# Reading a nanobody interface on a BrnT family toxin

The surface this nanobody covers combines strands, loops and parts of helices, with aromatic side chains lying near acidic ones. It belongs to a BrnT family toxin from an Acidobacteriota bacterium. The structures and binding effects described here, however believable, are computed rather than measured.

Target sequence: MFRWDESKREKVIAEHGVDFAGIEDVFDDPFGVYYDDFNHSGEEMRYAVIGKTARYGLVILIFSAQGEEIRFITARRAEKWMVKKYERQRKRY

Starting nanobody: EVQLVESGGGVVQPGGSLRLSCVASRILVRVRIMAWYRQTPGNQRDWLATIRVLNRTTYADSVKGRFTVSRDNAKNTVYLQMNSLRPEDTALYYCRDENSGYWGQGTLVTVSS

Modelled complex:
């Protein structure tokens, strides 16, 4: 199940122009680039995915996985270096 | 490096069942697009089934209703339950992490009377 804090969702919309409810399809991108073990916050392992969404194009989503839940932490449109990493992976013959 | 190790293949009679396992390391299967393929000699690898985040599954028409993909996130393992096996299911079976493109080494399934 996808989950998020509603006040955080509103903050991410205001600051980054990306709605958590509009990016769940990032996980359906076979070319998505994952950073496992992304953050050492001590309490919670964080992960990142750079992937395509229908609504926003290429985004980065920071999330955690707890049990069967995936919690969205923050998201924004991909920066130039992220686009380069994504395109490198997508180039396959 | 991503490592995928398939197991559970063997010889089974037509109509029988097998469960294949794919144990992953250095990725978390719970967030990845994981798939099963099979290959016969001289042919390309054929896609069979995919499991996505939140256990959303899709299947090739040739196996729909007979094969079930699932996973155990605690064991970081993806399964392929194969029922009602037929001689044409004889193949080398691979799991793949679609997000990285890495393949396992394969496990052989032989369906013969």

Residues are numbered sequentially along each chain, not by an antibody scheme. Each mutant is made from, and compared with, the template, meaning the best design so far.

## 1. N99H

What happens when histidine replaces the binder's N99 in CDR3?

The mutant ranks lower. N99 hydrogen-bonds to the backbone of target D29 and P30, packs against target Y34, and uses its own backbone to bond with target Q89. The histidine mutant yields no reliable pose, so its contacts are unknown, but a ring may fit less well than a small amide.

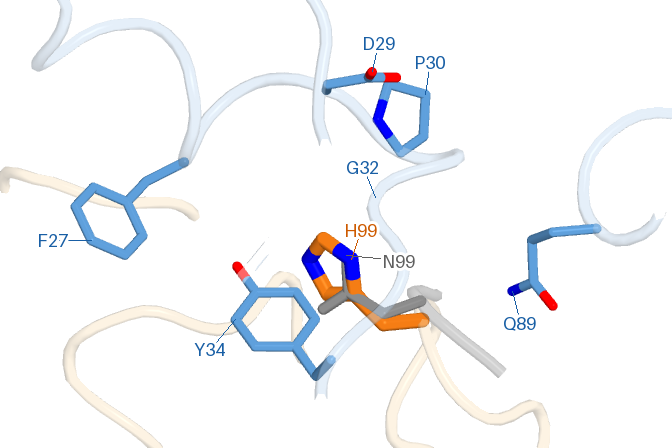
N99H near target D29, P30, Y34 and Q89, with the old side chain gray, the new one orange and target residues blue. In every panel, a dashed line is a polar contact in that particular model; a bond that most other predictions lack is treated as absent in the text.

## 2. N99Y

How does tyrosine fare at the same position?

N99Y is a far poorer predicted binder, with no dependable pose. Tyrosine can hydrogen-bond, but its hydroxyl lies at the end of a large ring, probably too far out to reproduce asparagine's bonds to the target loop.

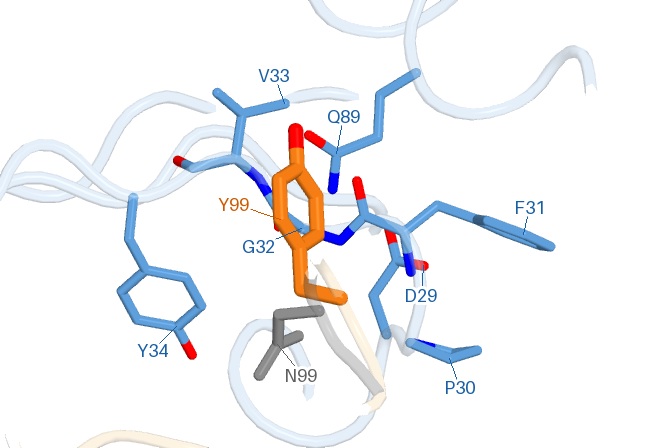
N99Y laid onto the earlier design's pose, near target D29, P30, Y34 and Q89.

## 3. I33A

What does shortening the binder's I33 in CDR1 to alanine do?

It ranks far lower. I33 rests against target D28 and P30, whereas the mutant cannot be placed with confidence. A lone methyl group likely leaves that contact unfilled.

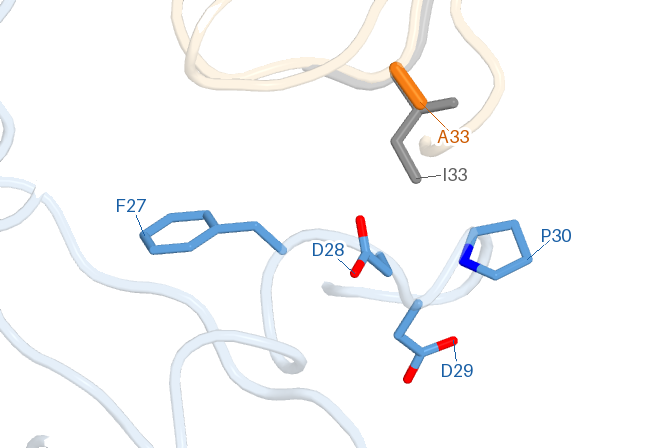
I33A laid onto the earlier design's pose, near target D28 and P30.

## 4. V31I

What comes of adding one carbon to the binder's V31 in CDR1?

The ranking is about the same, and the template keeps valine. Both residues form a backbone hydrogen bond to target Y34 and pack against Y34 and F63. Isoleucine also reaches target I70, so this hydrophobic patch seems to accept the extra carbon without rewarding it.

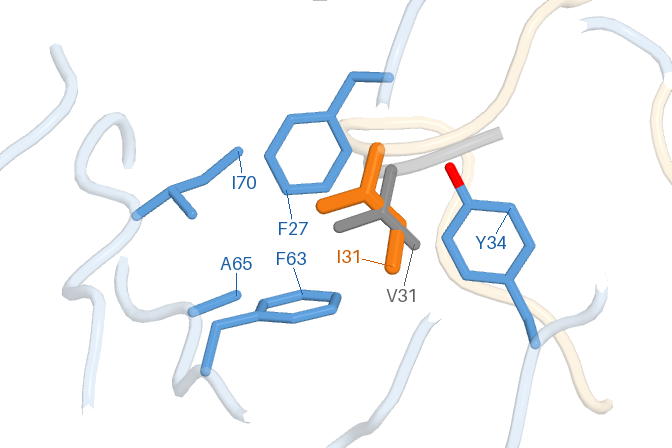
V31I among target Y34, F63 and I70.

## 5. N99L

How does leucine compare with asparagine at binder position 99?

This mutant ranks far lower and has no trustworthy pose. Leucine is close to asparagine in size, but its side chain cannot hydrogen-bond to the backbone of target D29 and P30. That suggests polarity matters here as well as shape.

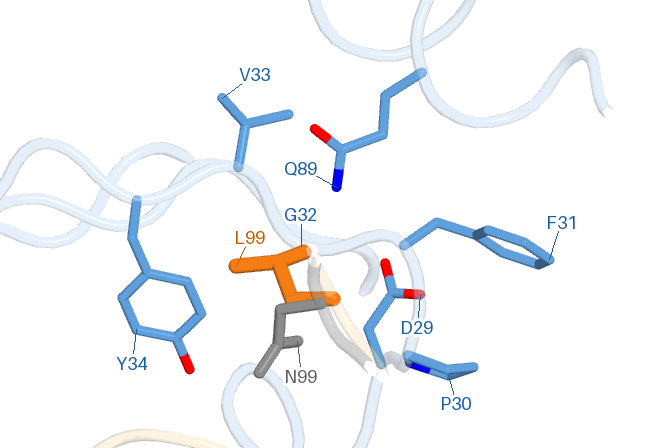
N99L laid onto the earlier design's pose, near target D29, P30 and Y34.

## 6. G101L

What follows from giving the binder's G101 in CDR3 a leucine side chain?

G101L is a better predicted binder and becomes the template. Glycine has no lasting contact with the target, while leucine lies against Y93, the last residue of the target sequence. Covering that aromatic ring with a nonpolar side chain plausibly explains the gain.

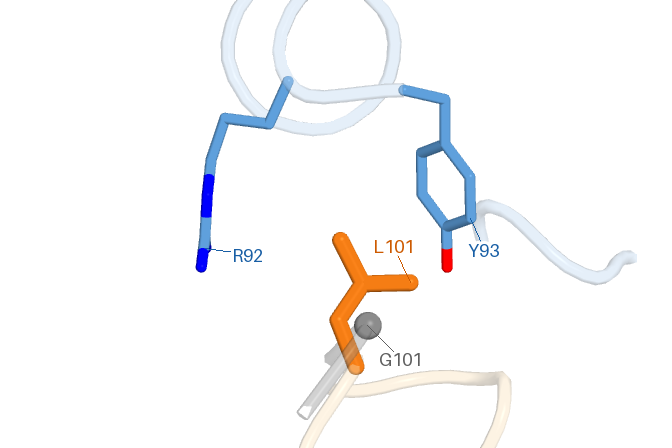
G101L beside target R92 and Y93.

## 7. L28I

How does the G101L template respond when its L28 in CDR1 becomes isoleucine?

The ranking falls. Both isomers pack against target Y47, so the contacts do not explain the difference. Isoleucine branches closer to the backbone, which may suit the loop or the ring less well.

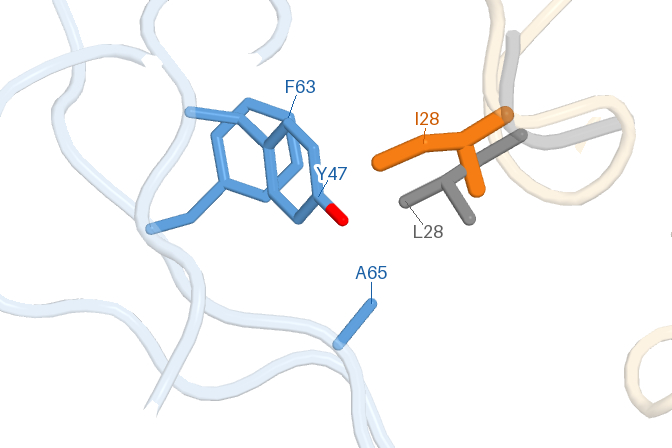
L28I near target Y47, F63 and A65.

## 8. N99Y

What does tyrosine at binder position 99 do with L101 now present?

It again ranks far lower. The template's N99 still bonds to the backbone of target D29 and P30 and packs against Y34, while the mutant has no reliable pose. The new leucine apparently cannot offset the disruption.

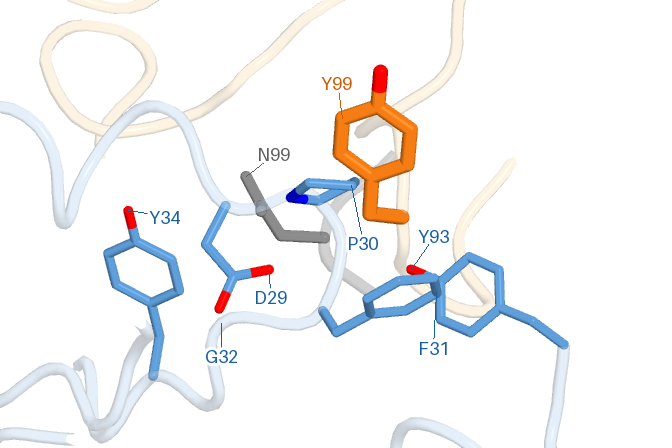
N99Y laid onto the earlier design's pose, near target D29, P30, Y34 and Y93.

## 9. R56Y

What is the effect of exchanging the binder's R56 in CDR2 for tyrosine?

The result is a poorer predicted binder. R56 forms a salt bridge with target D28, and the uncharged tyrosine finds no steady partner. Binder R52 takes up a salt bridge with D28, and framework N73 gains packing against target E68, but these seem not to repay the loss.

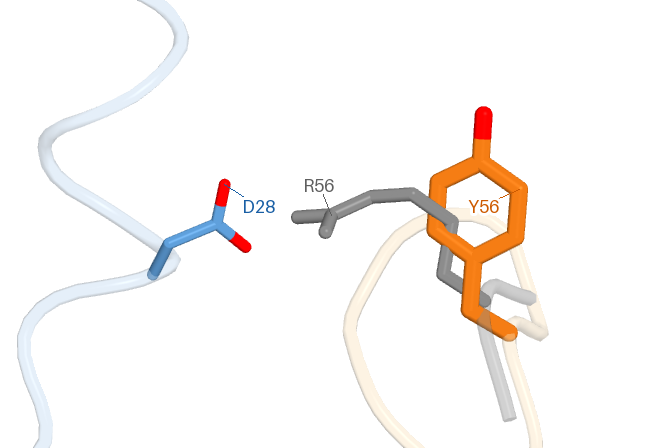
R56Y beside target D28.

## 10. L54F

How does phenylalanine perform in place of the binder's L54 in CDR2?

L54F ranks lower. Either side chain packs against F2 on a target strand, so the larger ring gains no new partner. The contacts leave the drop unexplained, though the flat ring may simply fit less comfortably.

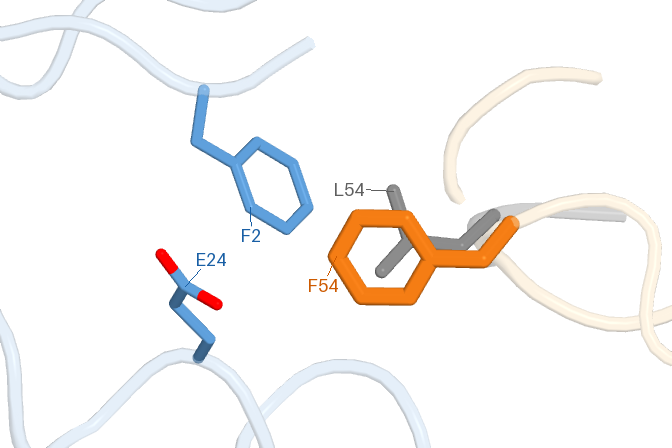
L54F near target F2 and E24.

## 11. R32I

What happens when the binder's R32 in CDR1 becomes isoleucine?

Predicted binding is far poorer. Arginine lies against target Y34 and forms a salt bridge with target D36, and without it no convincing pose emerges. Isoleucine lacks both the reach and the charge, and this mutant cannot show which matters more.

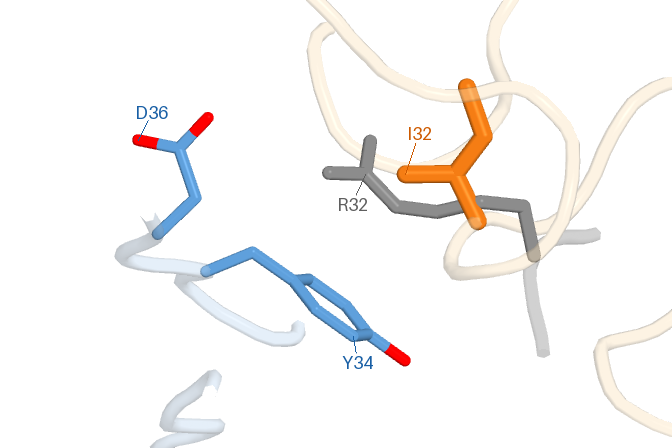
R32I near target Y34 and D36.

## 12. R52G

Where does the design rank with glycine replacing the binder's R52 in CDR2?

It ranks far lower. In the template, R52 hydrogen-bonds to the backbone of target D28, but the mutant's placement is uncertain. Glycine removes the side chain and may also loosen CDR2, and either effect could contribute.

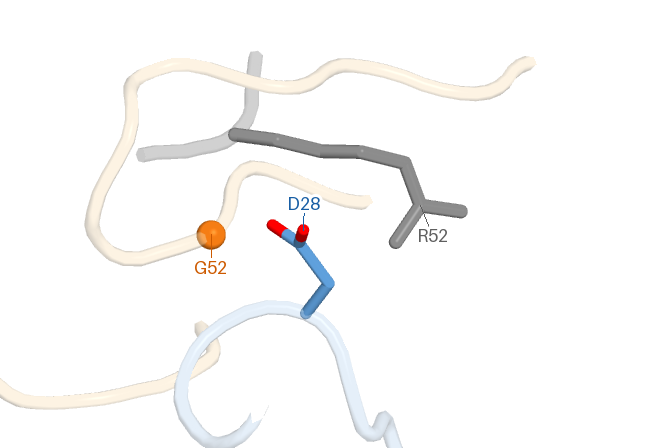
R52G beside target D28.

## 13. N99H

How does histidine at binder position 99 fare on the G101L template?

It is a poorer predicted binder here too. This time a pose is available: histidine keeps the hydrogen bond to the backbone of target P30, trades the one to D29 for one to G32, and packs against P30 and Y34. Its own backbone bonds to target Q89 and Y93.

More contacts therefore need not mean a better design. Histidine's compact, polar ring may explain why it costs less than tyrosine or leucine, while asparagine appears to match the loop best.

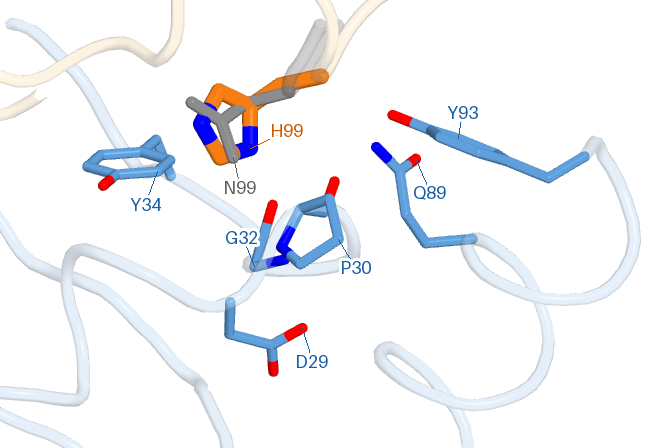
N99H among target D29, P30, G32, Y34, Q89 and Y93.

## 14. E98Y

What results from placing tyrosine at the binder's E98 in CDR3?

The mutant ranks lower. Both residues bond to target Y93 through their backbone, and binder S100 gains a similar bond. The ring adds no packing against the target, and the contacts give no clear reason for the decline.

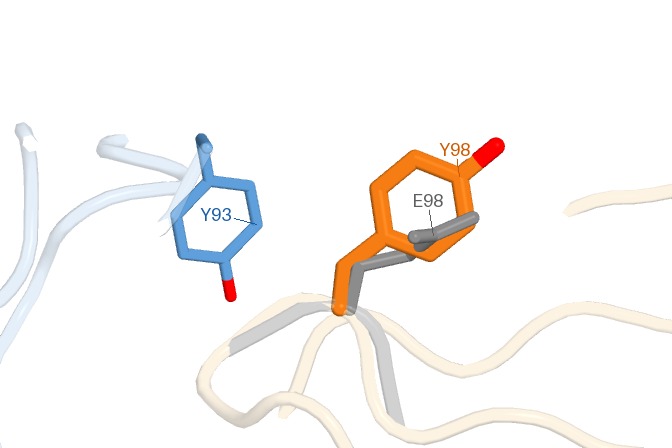
E98Y beside target Y93.

## 15. R30I

What does isoleucine do in place of the binder's R30 in CDR1?

R30I ranks higher and joins G101L in the template. Although R30 packs against target A65 and bonds to the backbone of G67 in the starting design, by now it only grazes G67, E69 and I70. Isoleucine settles against target E68 and I70. Even beside acidic residues, compact nonpolar packing seems more useful than a loosely engaged positive charge.

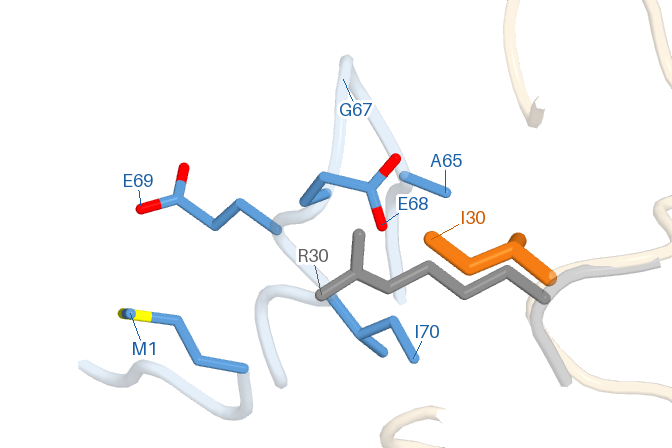
R30I near target G67, E68, E69 and I70.

## 16. R96K

How does swapping the binder's R96 in CDR3 for lysine turn out?

R96K is a better predicted binder and is kept. Neither residue has a steady contact with the target. Nearby, binder S100 gains a backbone hydrogen bond to target Y93, while N99 loses its backbone bond to Q89. The benefit may come indirectly from a shift in CDR3, but the contacts do not establish this.

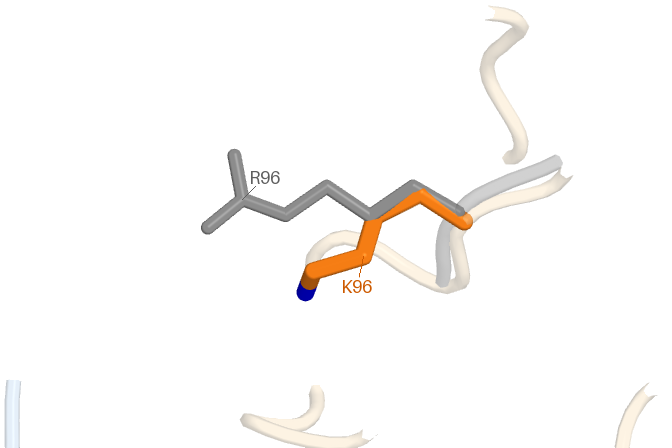
R96K, with no target residue close enough to be drawn.

## What this target wants from a binder

The best design overall carries R30I/R96K/G101L. It ranks far higher than the starting nanobody, and its interface is predicted with confidence.

Final nanobody: EVQLVESGGGVVQPGGSLRLSCVASRILVIVRIMAWYRQTPGNQRDWLATIRVLNRTTYADSVKGRFTVSRDNAKNTVYLQMNSLRPEDTALYYCKDENSLYWGQGTLVTVSS

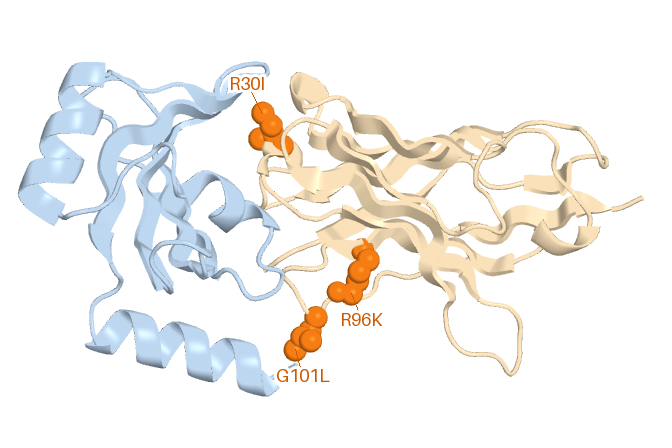
The final complex, with the target pale blue, the binder pale orange and the side chains that differ from the start as orange spheres.

In CDR1, the predictions favor aliphatic side chains of particular shapes: L28 against target Y47, I30 against E68 and I70, and I33 against D28 and P30. Position 31, on the patch around target Y34 and F63, takes valine or isoleucine. Arginine is preferred to isoleucine at 32, where it packs against Y34, although its salt bridge to D36 is absent from the final model.

In CDR2, the favored arrangement has V53 and L54 covering target F2 and its surroundings, with arginines at 52 and 56 near the acidic D28. In CDR3, the predictions favor a small amide at 99 to bond with the backbone of target D29 and P30, leucine at 101 against R92 and Y93, and lysine over arginine at 96.

They weigh most heavily against tyrosine or leucine at binder position 99, alanine at 33, isoleucine at 32 and glycine at 52. Isoleucine at 28 also ranks lower, as does every aromatic ring tried, at 54, 56, 98 and 99.